# Side-chain choices in a nanobody against a Pontibacter helix-turn-helix protein

The target, a helix-turn-helix domain-containing protein from Pontibacter: MLTPHKTISVPQQLGIKLSYLAEQLDCTNETLLNNIKRDPKHRLYLKAFKIGPKEYRVNWEDAVDFIRRNTVGVEINLQQPEFKKSA

The starting nanobody, numbered sequentially along its chain: EVQLVESGGGLVQPGGSLRLSCAASGFTFSTYAMAWFRQAPGKEREFVAESLIVDRPFYGASVVGRFTMSRDDSKNTVYLQMNSLRAEDTAVYYCAALRINSFSGDYDYWGQGTLVTVSS

In silico complex, binder last:
Amino acid sequence: MLTPHKTISVPQQLGIKLSYLAEQLDCTNETLLNNIKRDPKHRLYLKAFKIGPKEYRVNWEDAVDFIRRNTVGVEINLQQPEFKKSA
Amino acid sequence: EVQLVESGGGLVQPGGSLRLSCAASGFTFSTYAMAWFRQAPGKEREFVAESLIVDRPFYGASVVGRFTMSRDDSKNTVYLQMNSLRAEDTAVYYCAALRINSFSGDYDYWGQGTLVTVSS
């Protein structure tokens, strides 16, 4: 559960790990998995895509929408994604 | 001791209007999201509306455009204005409270409910 005035960091990337998002939101992976499985019309619905049998990713825009719909007094810091140098 | 006490339920004709109230005590009202749920006989409890501390309530699809939720922090009270009532709105309406910035959807406190009957 987040306190008011908390700043949440969201990297601007297409496939944010669910564990990263859970850490930023001060909740468990299980909580977010439950939210992924909700009816899409529920306010706690988290839009995600599956990249493997038990592995989900969240696009940064969907993470921001989820946070903004469901928090009060929380600031979002949009970060540049980390880029690796080309070999 | 936490109490949520709903009131304002009753019998109303289709197309009519009714205003429900939920008076809260025993917790810091400004740190809780407040919600309305309803349960018709033999059915699962259905989400109706939720107001975080800000003035943007969220509504269930079956009531959007007909119901309006409001909150008065100075009176520790939330309201549900129900317009254009239909027979399918007949249910016991419950007030519920959840600490803000929680993502679990498990409401901490529930009222005893108030019955709304929509019938000719």

All structures and outcomes described here were computed, and none was measured experimentally.

## 1. Ile53 to Thr

The first mutant changed Ile53 to Thr in the nanobody's CDR2, and predicted binding was stronger. Both side chains only grazed the target's Val72, so the contacts did not explain the gain. Threonine, which keeps isoleucine's branched shape but is smaller and more polar, was carried forward.

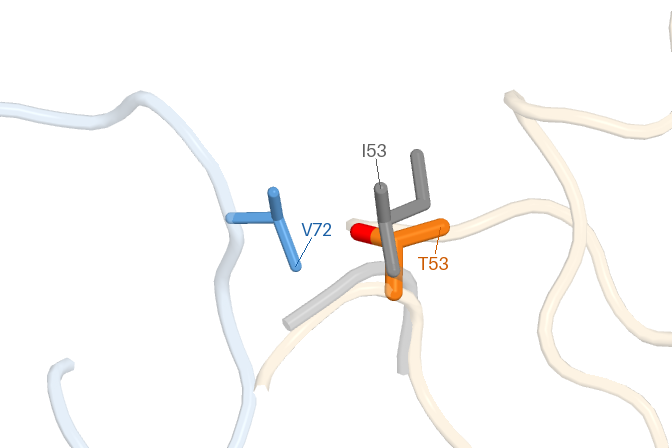
Ile53 to Thr beside Val72, with the old side chain in gray, the new one in orange and target residues in blue. Only one of the repeated predictions is pictured each time, with dashes for its possible hydrogen bonds; the text counts only contacts that most of the models share.

## 2. Ala33 to Ile and Ile100 to Val

Mutating Ala33 to Ile in CDR1 together with Ile100 to Val in CDR3 gave higher predicted affinity. Ile33 just reached the target's Arg43, whereas alanine had made no stable contact. Val100 exchanged isoleucine's packing against target Val72 for light contact with Met1 and Leu2. Neither mutation could be credited alone, and both entered the incumbent, the best design so far.

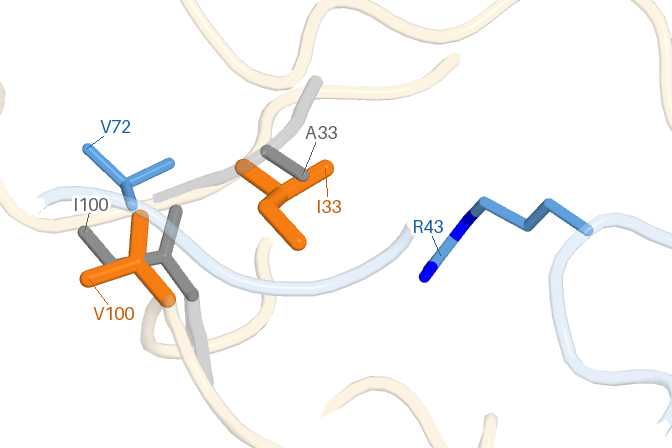
Ala33 to Ile and Ile100 to Val, with target Arg43 and Val72.

## 3. Phe58 to Trp

With Phe58 changed to Trp in CDR2, predicted binding was essentially unchanged. Phenylalanine had brushed the target's Lys41, and tryptophan found no lasting partner. The larger aromatic ring seemed tolerated but offered no advantage, so Phe58 stayed.

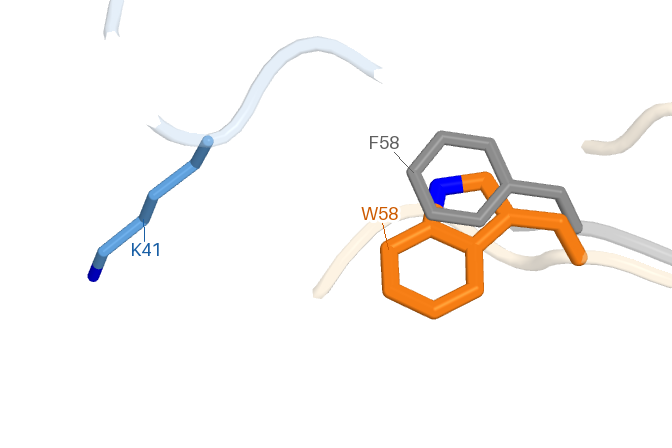
Phe58 to Trp, with target Lys41.

## 4. Val100 to Ser

Changing Val100 to Ser in CDR3 was predicted to weaken binding greatly. Valine had touched the target's Met1 and Leu2 only lightly, yet the serine mutant could not be placed reliably on the target. A branched, nonpolar side chain, whether valine or the earlier isoleucine, may have helped to shape the loop. Valine was retained.

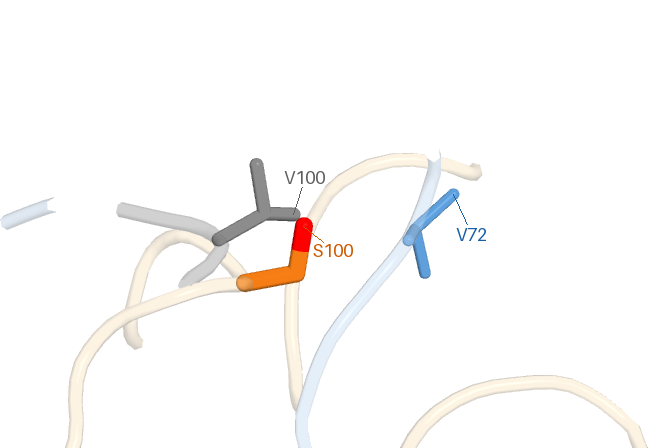
Val100 to Ser, with target Val72.

## 5. Glu50 to Asp and Phe103 to Ser

The mutant combining Glu50 to Asp in CDR2 with Phe103 to Ser in CDR3 was far less likely to bind, by the model. Glu50 had formed a salt bridge with the target's Arg43, while Phe103 had nestled against target Leu2, Leu25, Phe66, Asn70 and Thr71. Aspartate shortens the acid's reach, and serine removes a large nonpolar surface. No dependable complex emerged, and either change could have been responsible. Both were discarded.

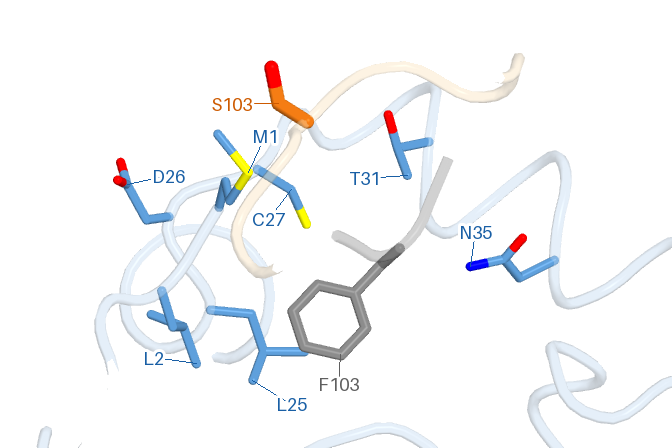
Phe103 to Ser, laid onto the earlier design's pose, with target residues including Leu2, Leu25 and Asn35.

## 6. Arg99 to Phe

Predicted affinity was lower after mutating Arg99 to Phe in CDR3. Arginine had lain against the target's Met1, whereas phenylalanine merely skimmed Leu2. The rigid ring may have followed the target's N-terminus less well than a long, flexible side chain did. Arg99 remained.

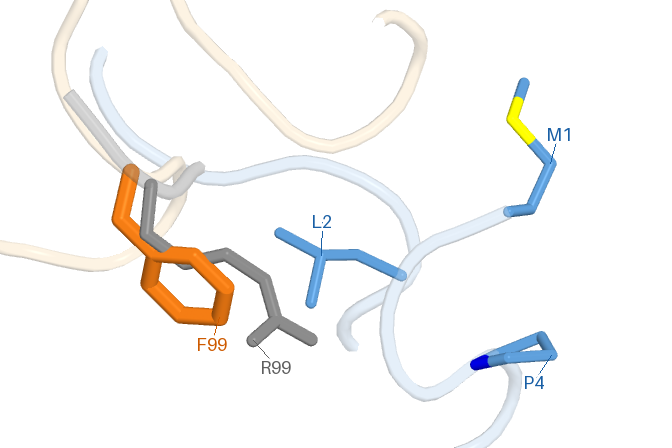
Arg99 to Phe, with target Met1, Leu2 and Pro4.

## 7. Glu50 to Asp and Arg99 to His

Pairing Glu50 to Asp with Arg99 to His made predicted binding much weaker. The mutations shortened the side chains that had engaged target Arg43 and Met1, respectively, and the mutant had no trustworthy docked structure. Asp50 was common to this mutant and mutant 5, which cast suspicion on it without isolating its effect. The incumbent stood.

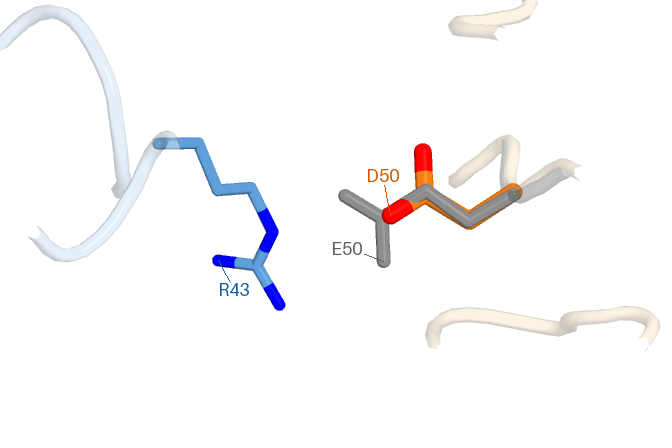
Glu50 to Asp, laid onto the earlier design's pose, with target Arg43.

## 8. Pro57 to Leu

The mutant carrying Pro57 to Leu in CDR2 was predicted to bind more tightly. Neither residue made persistent contact with the target, but the nanobody's Leu52 now rested against target Arg43. Releasing proline's constraint on the backbone may have let the loop settle more favorably. This mutant became the incumbent.

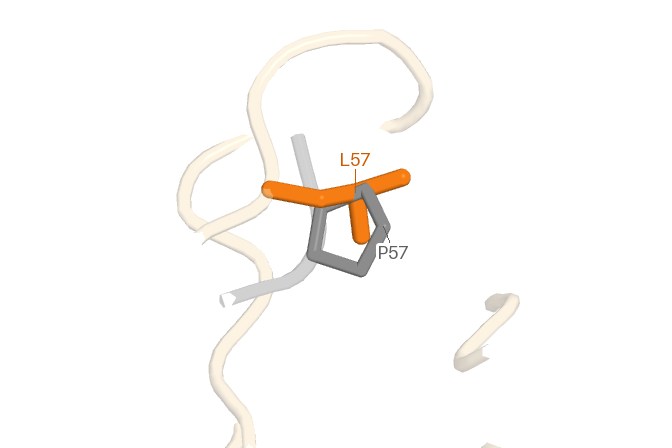
Pro57 to Leu, with no target residue near enough to be drawn.

## 9. Glu50 to Thr

Mutating Glu50 to Thr lowered predicted affinity sharply. Glutamate had both packed against the target's Arg43 and paired with its charge. Threonine is short and neutral, and the model found no convincing arrangement for the mutant complex. This single mutation suggested that the interface depended on the salt bridge, and Glu50 was kept.

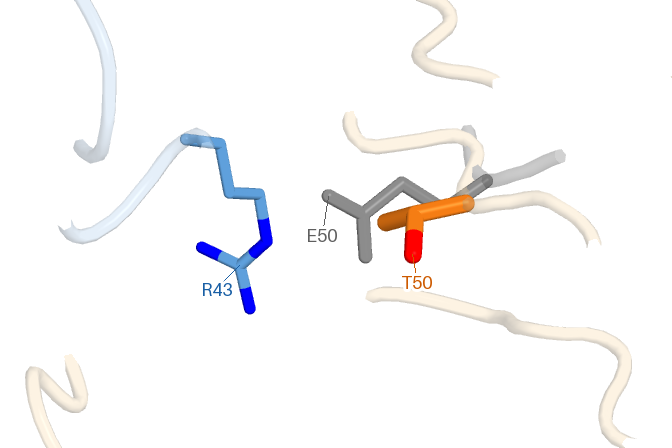
Glu50 to Thr, with target Arg43.

## 10. Phe58 to Lys

Changing Phe58 to Lys gave much weaker predicted binding. In the current incumbent, the ring lay against target Arg43 and Arg69. Lysine kept only the Arg43 contact, and the nanobody's Leu52 lost its own contact with that arginine. Aromatic faces associate well with arginine, whereas lysine brings a like charge, which probably suited this basic patch poorly. The mutation was dropped.

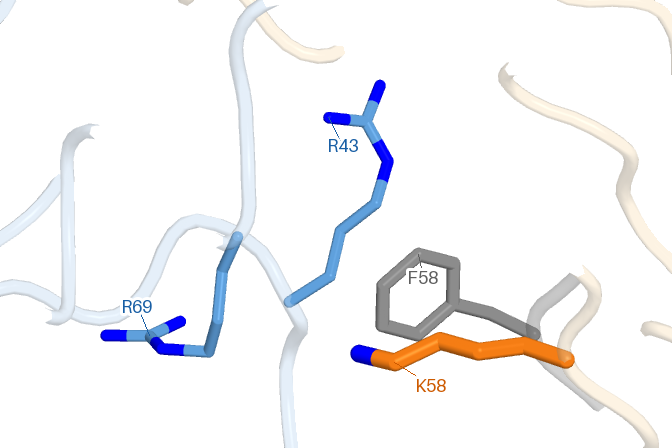
Phe58 to Lys, with target Arg43 and Arg69.

## 11. Phe103 to Ile

The Phe103 to Ile mutant was predicted to bind more weakly. Isoleucine preserved packing with target Leu25, Leu44 and Phe66 and added Thr31, but lost Leu2, Cys27, Asn70 and Thr71. The hydrogen bond from this residue's backbone to target Asn35 survived, while the nanobody's Val100 lost the contact it had by then made with target Val72. The smaller side chain apparently filled this largely nonpolar pocket less completely, and Phe103 stayed.

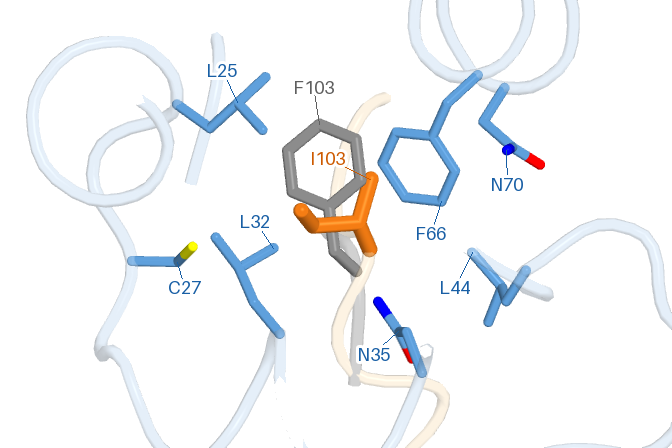
Phe103 to Ile, with target residues including Leu25, Cys27, Leu44, Phe66 and Asn70.

## 12. Leu52 to Arg

Predicted affinity fell steeply when Leu52 was mutated to Arg in CDR2. Leucine had sat against target Arg43 and Asn70. Arginine still touched Asn70 and gained hydrogen bonds to the target backbone at Arg69 and Asn70, but it placed a positive charge near Arg43. The nanobody's Phe58 and Phe103 also lost contact with target Arg43 and Leu44, respectively. Repulsion and disturbed packing probably outweighed the new bonds, and leucine was retained.

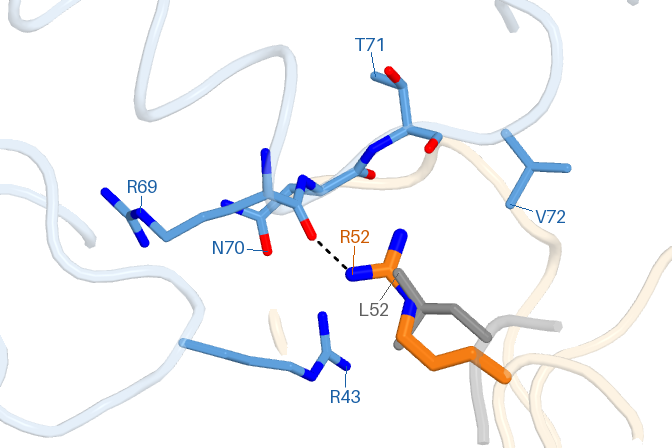
Leu52 to Arg, with target residues including Arg43, Arg69 and Asn70.

## 13. Ser102 to Thr

Changing Ser102 to Thr in CDR3 was predicted to strengthen binding. Neither side chain engaged the target consistently, so the contacts offered no explanation. Threonine's branching might have steadied the loop between the nanobody's Asn101 and Phe103. Thr102 joined the incumbent.

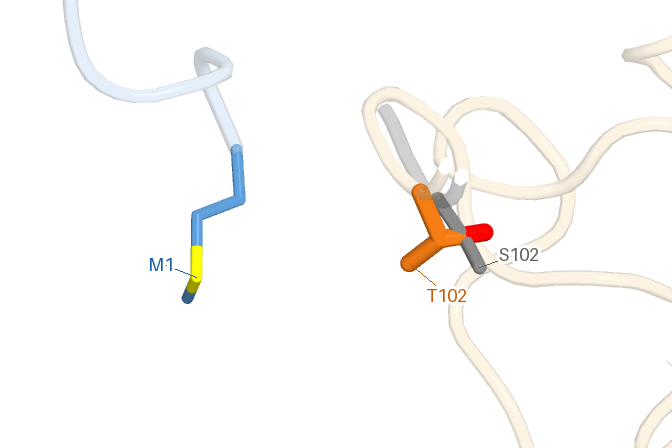
Ser102 to Thr, with target Met1.

## 14. Glu50 to Arg and Phe58 to His

With Glu50 changed to Arg and Phe58 to His, the nanobody was much less likely to bind, by the model. Arg50 still touched the target's Arg43, but like charges now stood in place of the salt bridge. His58 lost Arg43 and only grazed target Arg69, while the nanobody's Leu52 traded its Arg43 contact for target Val72. Charge reversal was a plausible cause, though its effect could not be separated from that of the smaller ring. Neither mutation was kept.

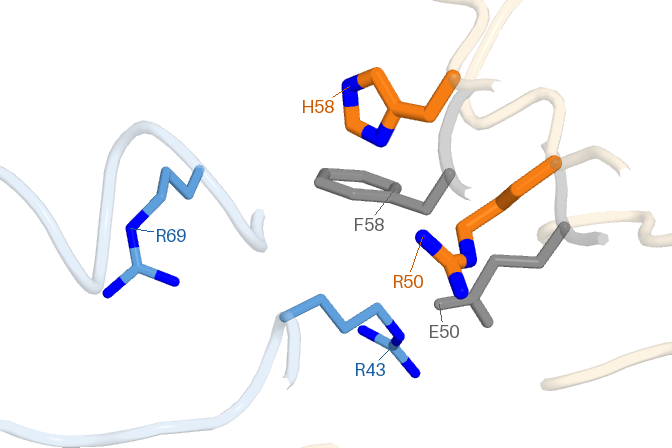
Glu50 to Arg and Phe58 to His, with target Arg43 and Arg69.

## 15. Arg56 to Ser

Mutating Arg56 to Ser in CDR2 led to weaker predicted binding. Arginine had donated hydrogen bonds to the target backbone at Arg68, Arg69 and Thr71, around the end of a helix. Serine, presumably too short, made no stable contact. A positive side chain could apparently serve near this basic surface when its partners were backbone carbonyls. Arg56 stayed.

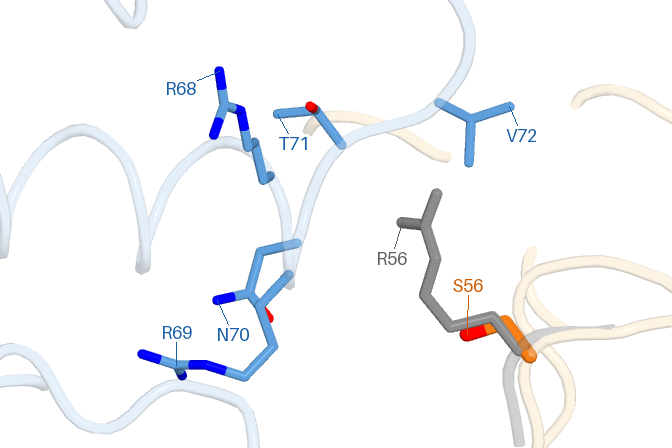
Arg56 to Ser, with target residues including Arg68, Arg69 and Thr71.

## 16. Phe58 to Lys

Phe58 to Lys, now made in the incumbent containing Thr102, was predicted to weaken binding severely. As in mutant 10, lysine touched target Arg43 but not Arg69, and the nanobody's Leu52 lost contact with Arg43. The agreement reinforced the inference that this site preferred a large aromatic ring to a positive charge. The incumbent was unchanged.

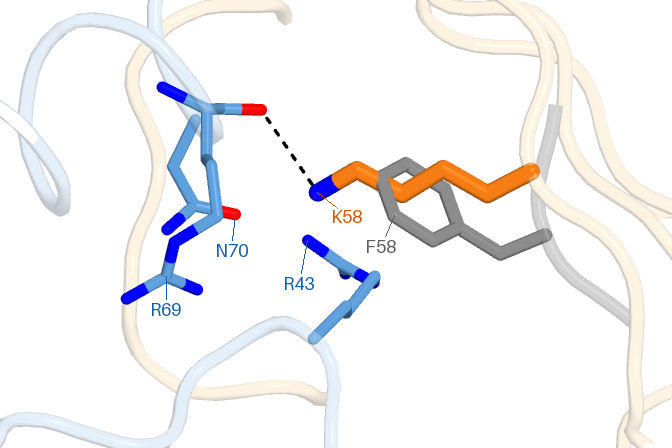
Phe58 to Lys, with target Arg43, Arg69 and Asn70.

## 17. Phe103 to Trp

The Phe103 to Trp mutant had far lower predicted affinity. Tryptophan retained most of phenylalanine's contacts, reached target Ile67 and added a hydrogen bond to the backbone of target Leu25, but lost Leu44. These contacts did not readily account for so large a decline. Together with the isoleucine result, it suggested a pocket matched to phenylalanine's size and shape. Phe103 was kept.

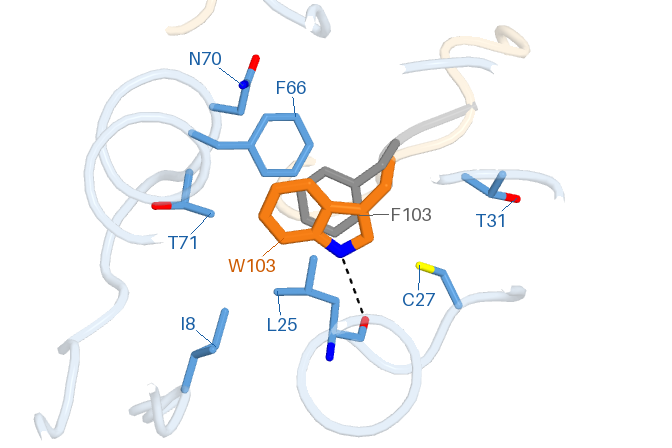
Phe103 to Trp, with target residues including Leu25, Cys27, Phe66, Asn70 and Thr71.

## 18. Glu50 to Gln

After mutating Glu50 to Gln, predicted binding was far weaker. Glutamine has nearly the shape of glutamate but cannot form its salt bridge with target Arg43, and the mutant's position on the target could not be established. Length and hydrogen-bonding capacity thus seemed insufficient without the negative charge. Glutamate remained.

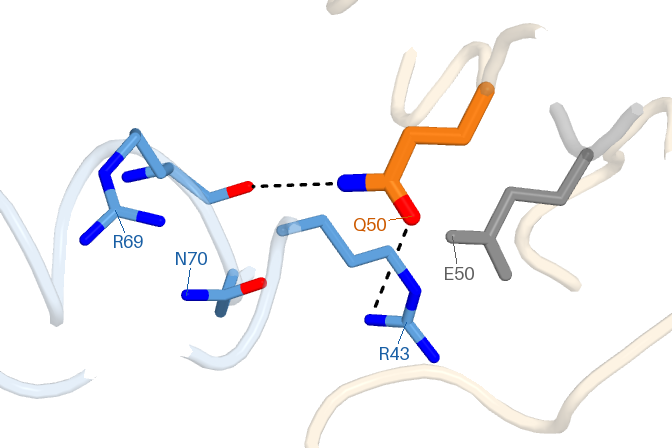
Glu50 to Gln, with target Arg43, Arg69 and Asn70.

## 19. Asn101 to Thr

The mutant with Asn101 changed to Thr in CDR3 was predicted to bind much more weakly. Asparagine had leaned against the target's Thr71 and hydrogen-bonded to the backbone of target Val72. With threonine, no reliable complex was obtained. Its shorter, branched side chain probably could not reproduce the amide's geometry, and the mutation was rejected.

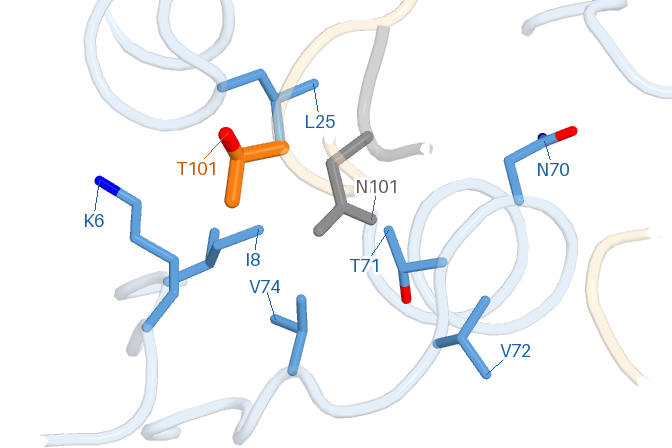
Asn101 to Thr, with target residues including Asn70, Thr71 and Val72.

## The final design and what the target favored

The best design overall was mutant 13, which carried Ala33 to Ile, Ile53 to Thr, Pro57 to Leu, Ile100 to Val and Ser102 to Thr. Its predicted binding was far stronger than that of the starting nanobody, and its interface was modelled with confidence.

The final sequence: EVQLVESGGGLVQPGGSLRLSCAASGFTFSTYIMAWFRQAPGKEREFVAESLTVDRLFYGASVVGRFTMSRDDSKNTVYLQMNSLRAEDTAVYYCAALRVNTFSGDYDYWGQGTLVTVSS

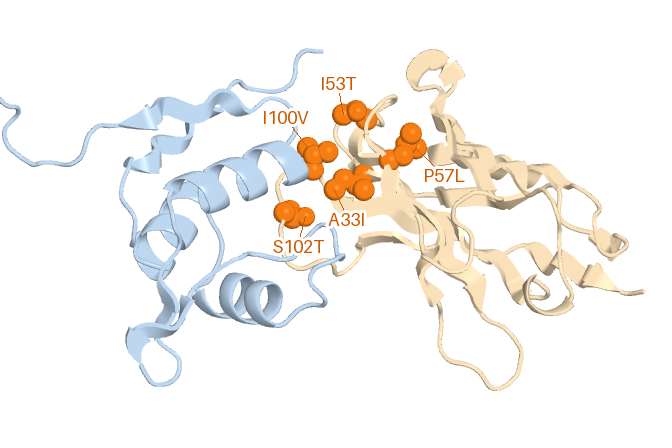
The final complex, with the target in pale blue, the nanobody in pale orange and side chains that differ from the start as orange spheres.

The predictions favored a binder that met the target's Arg43 with a complementary charge and uncharged packing around it. Glu50 supplied the salt bridge, Leu52 lay against target Arg43 and Asn70, and aromatic Phe58 spanned target Arg43 and Arg69. In the target pocket lined by Leu25, Cys27, Leu44, Phe66, Asn70 and Thr71, phenylalanine at binder position 103 was preferred to both a smaller and a larger side chain.

The target's backbone called for suitably placed hydrogen-bonding groups: the long Arg56 for Arg68, Arg69 and Thr71, and the Asn101 amide for Val72. Branched Thr53 and Val100 packed against target Val72 in the final design, while the backbones of Phe103 and Ser104 bonded to target Asn35 and Arg38, respectively. Gains came from positions with little or no direct contact, such as 53, 57 and 102.

The predictions argued against removing the negative charge at binder position 50, placing a positive charge at 52 or 58, resizing Phe103, shortening Arg56 or Asn101, and putting serine at 100 or phenylalanine at 99.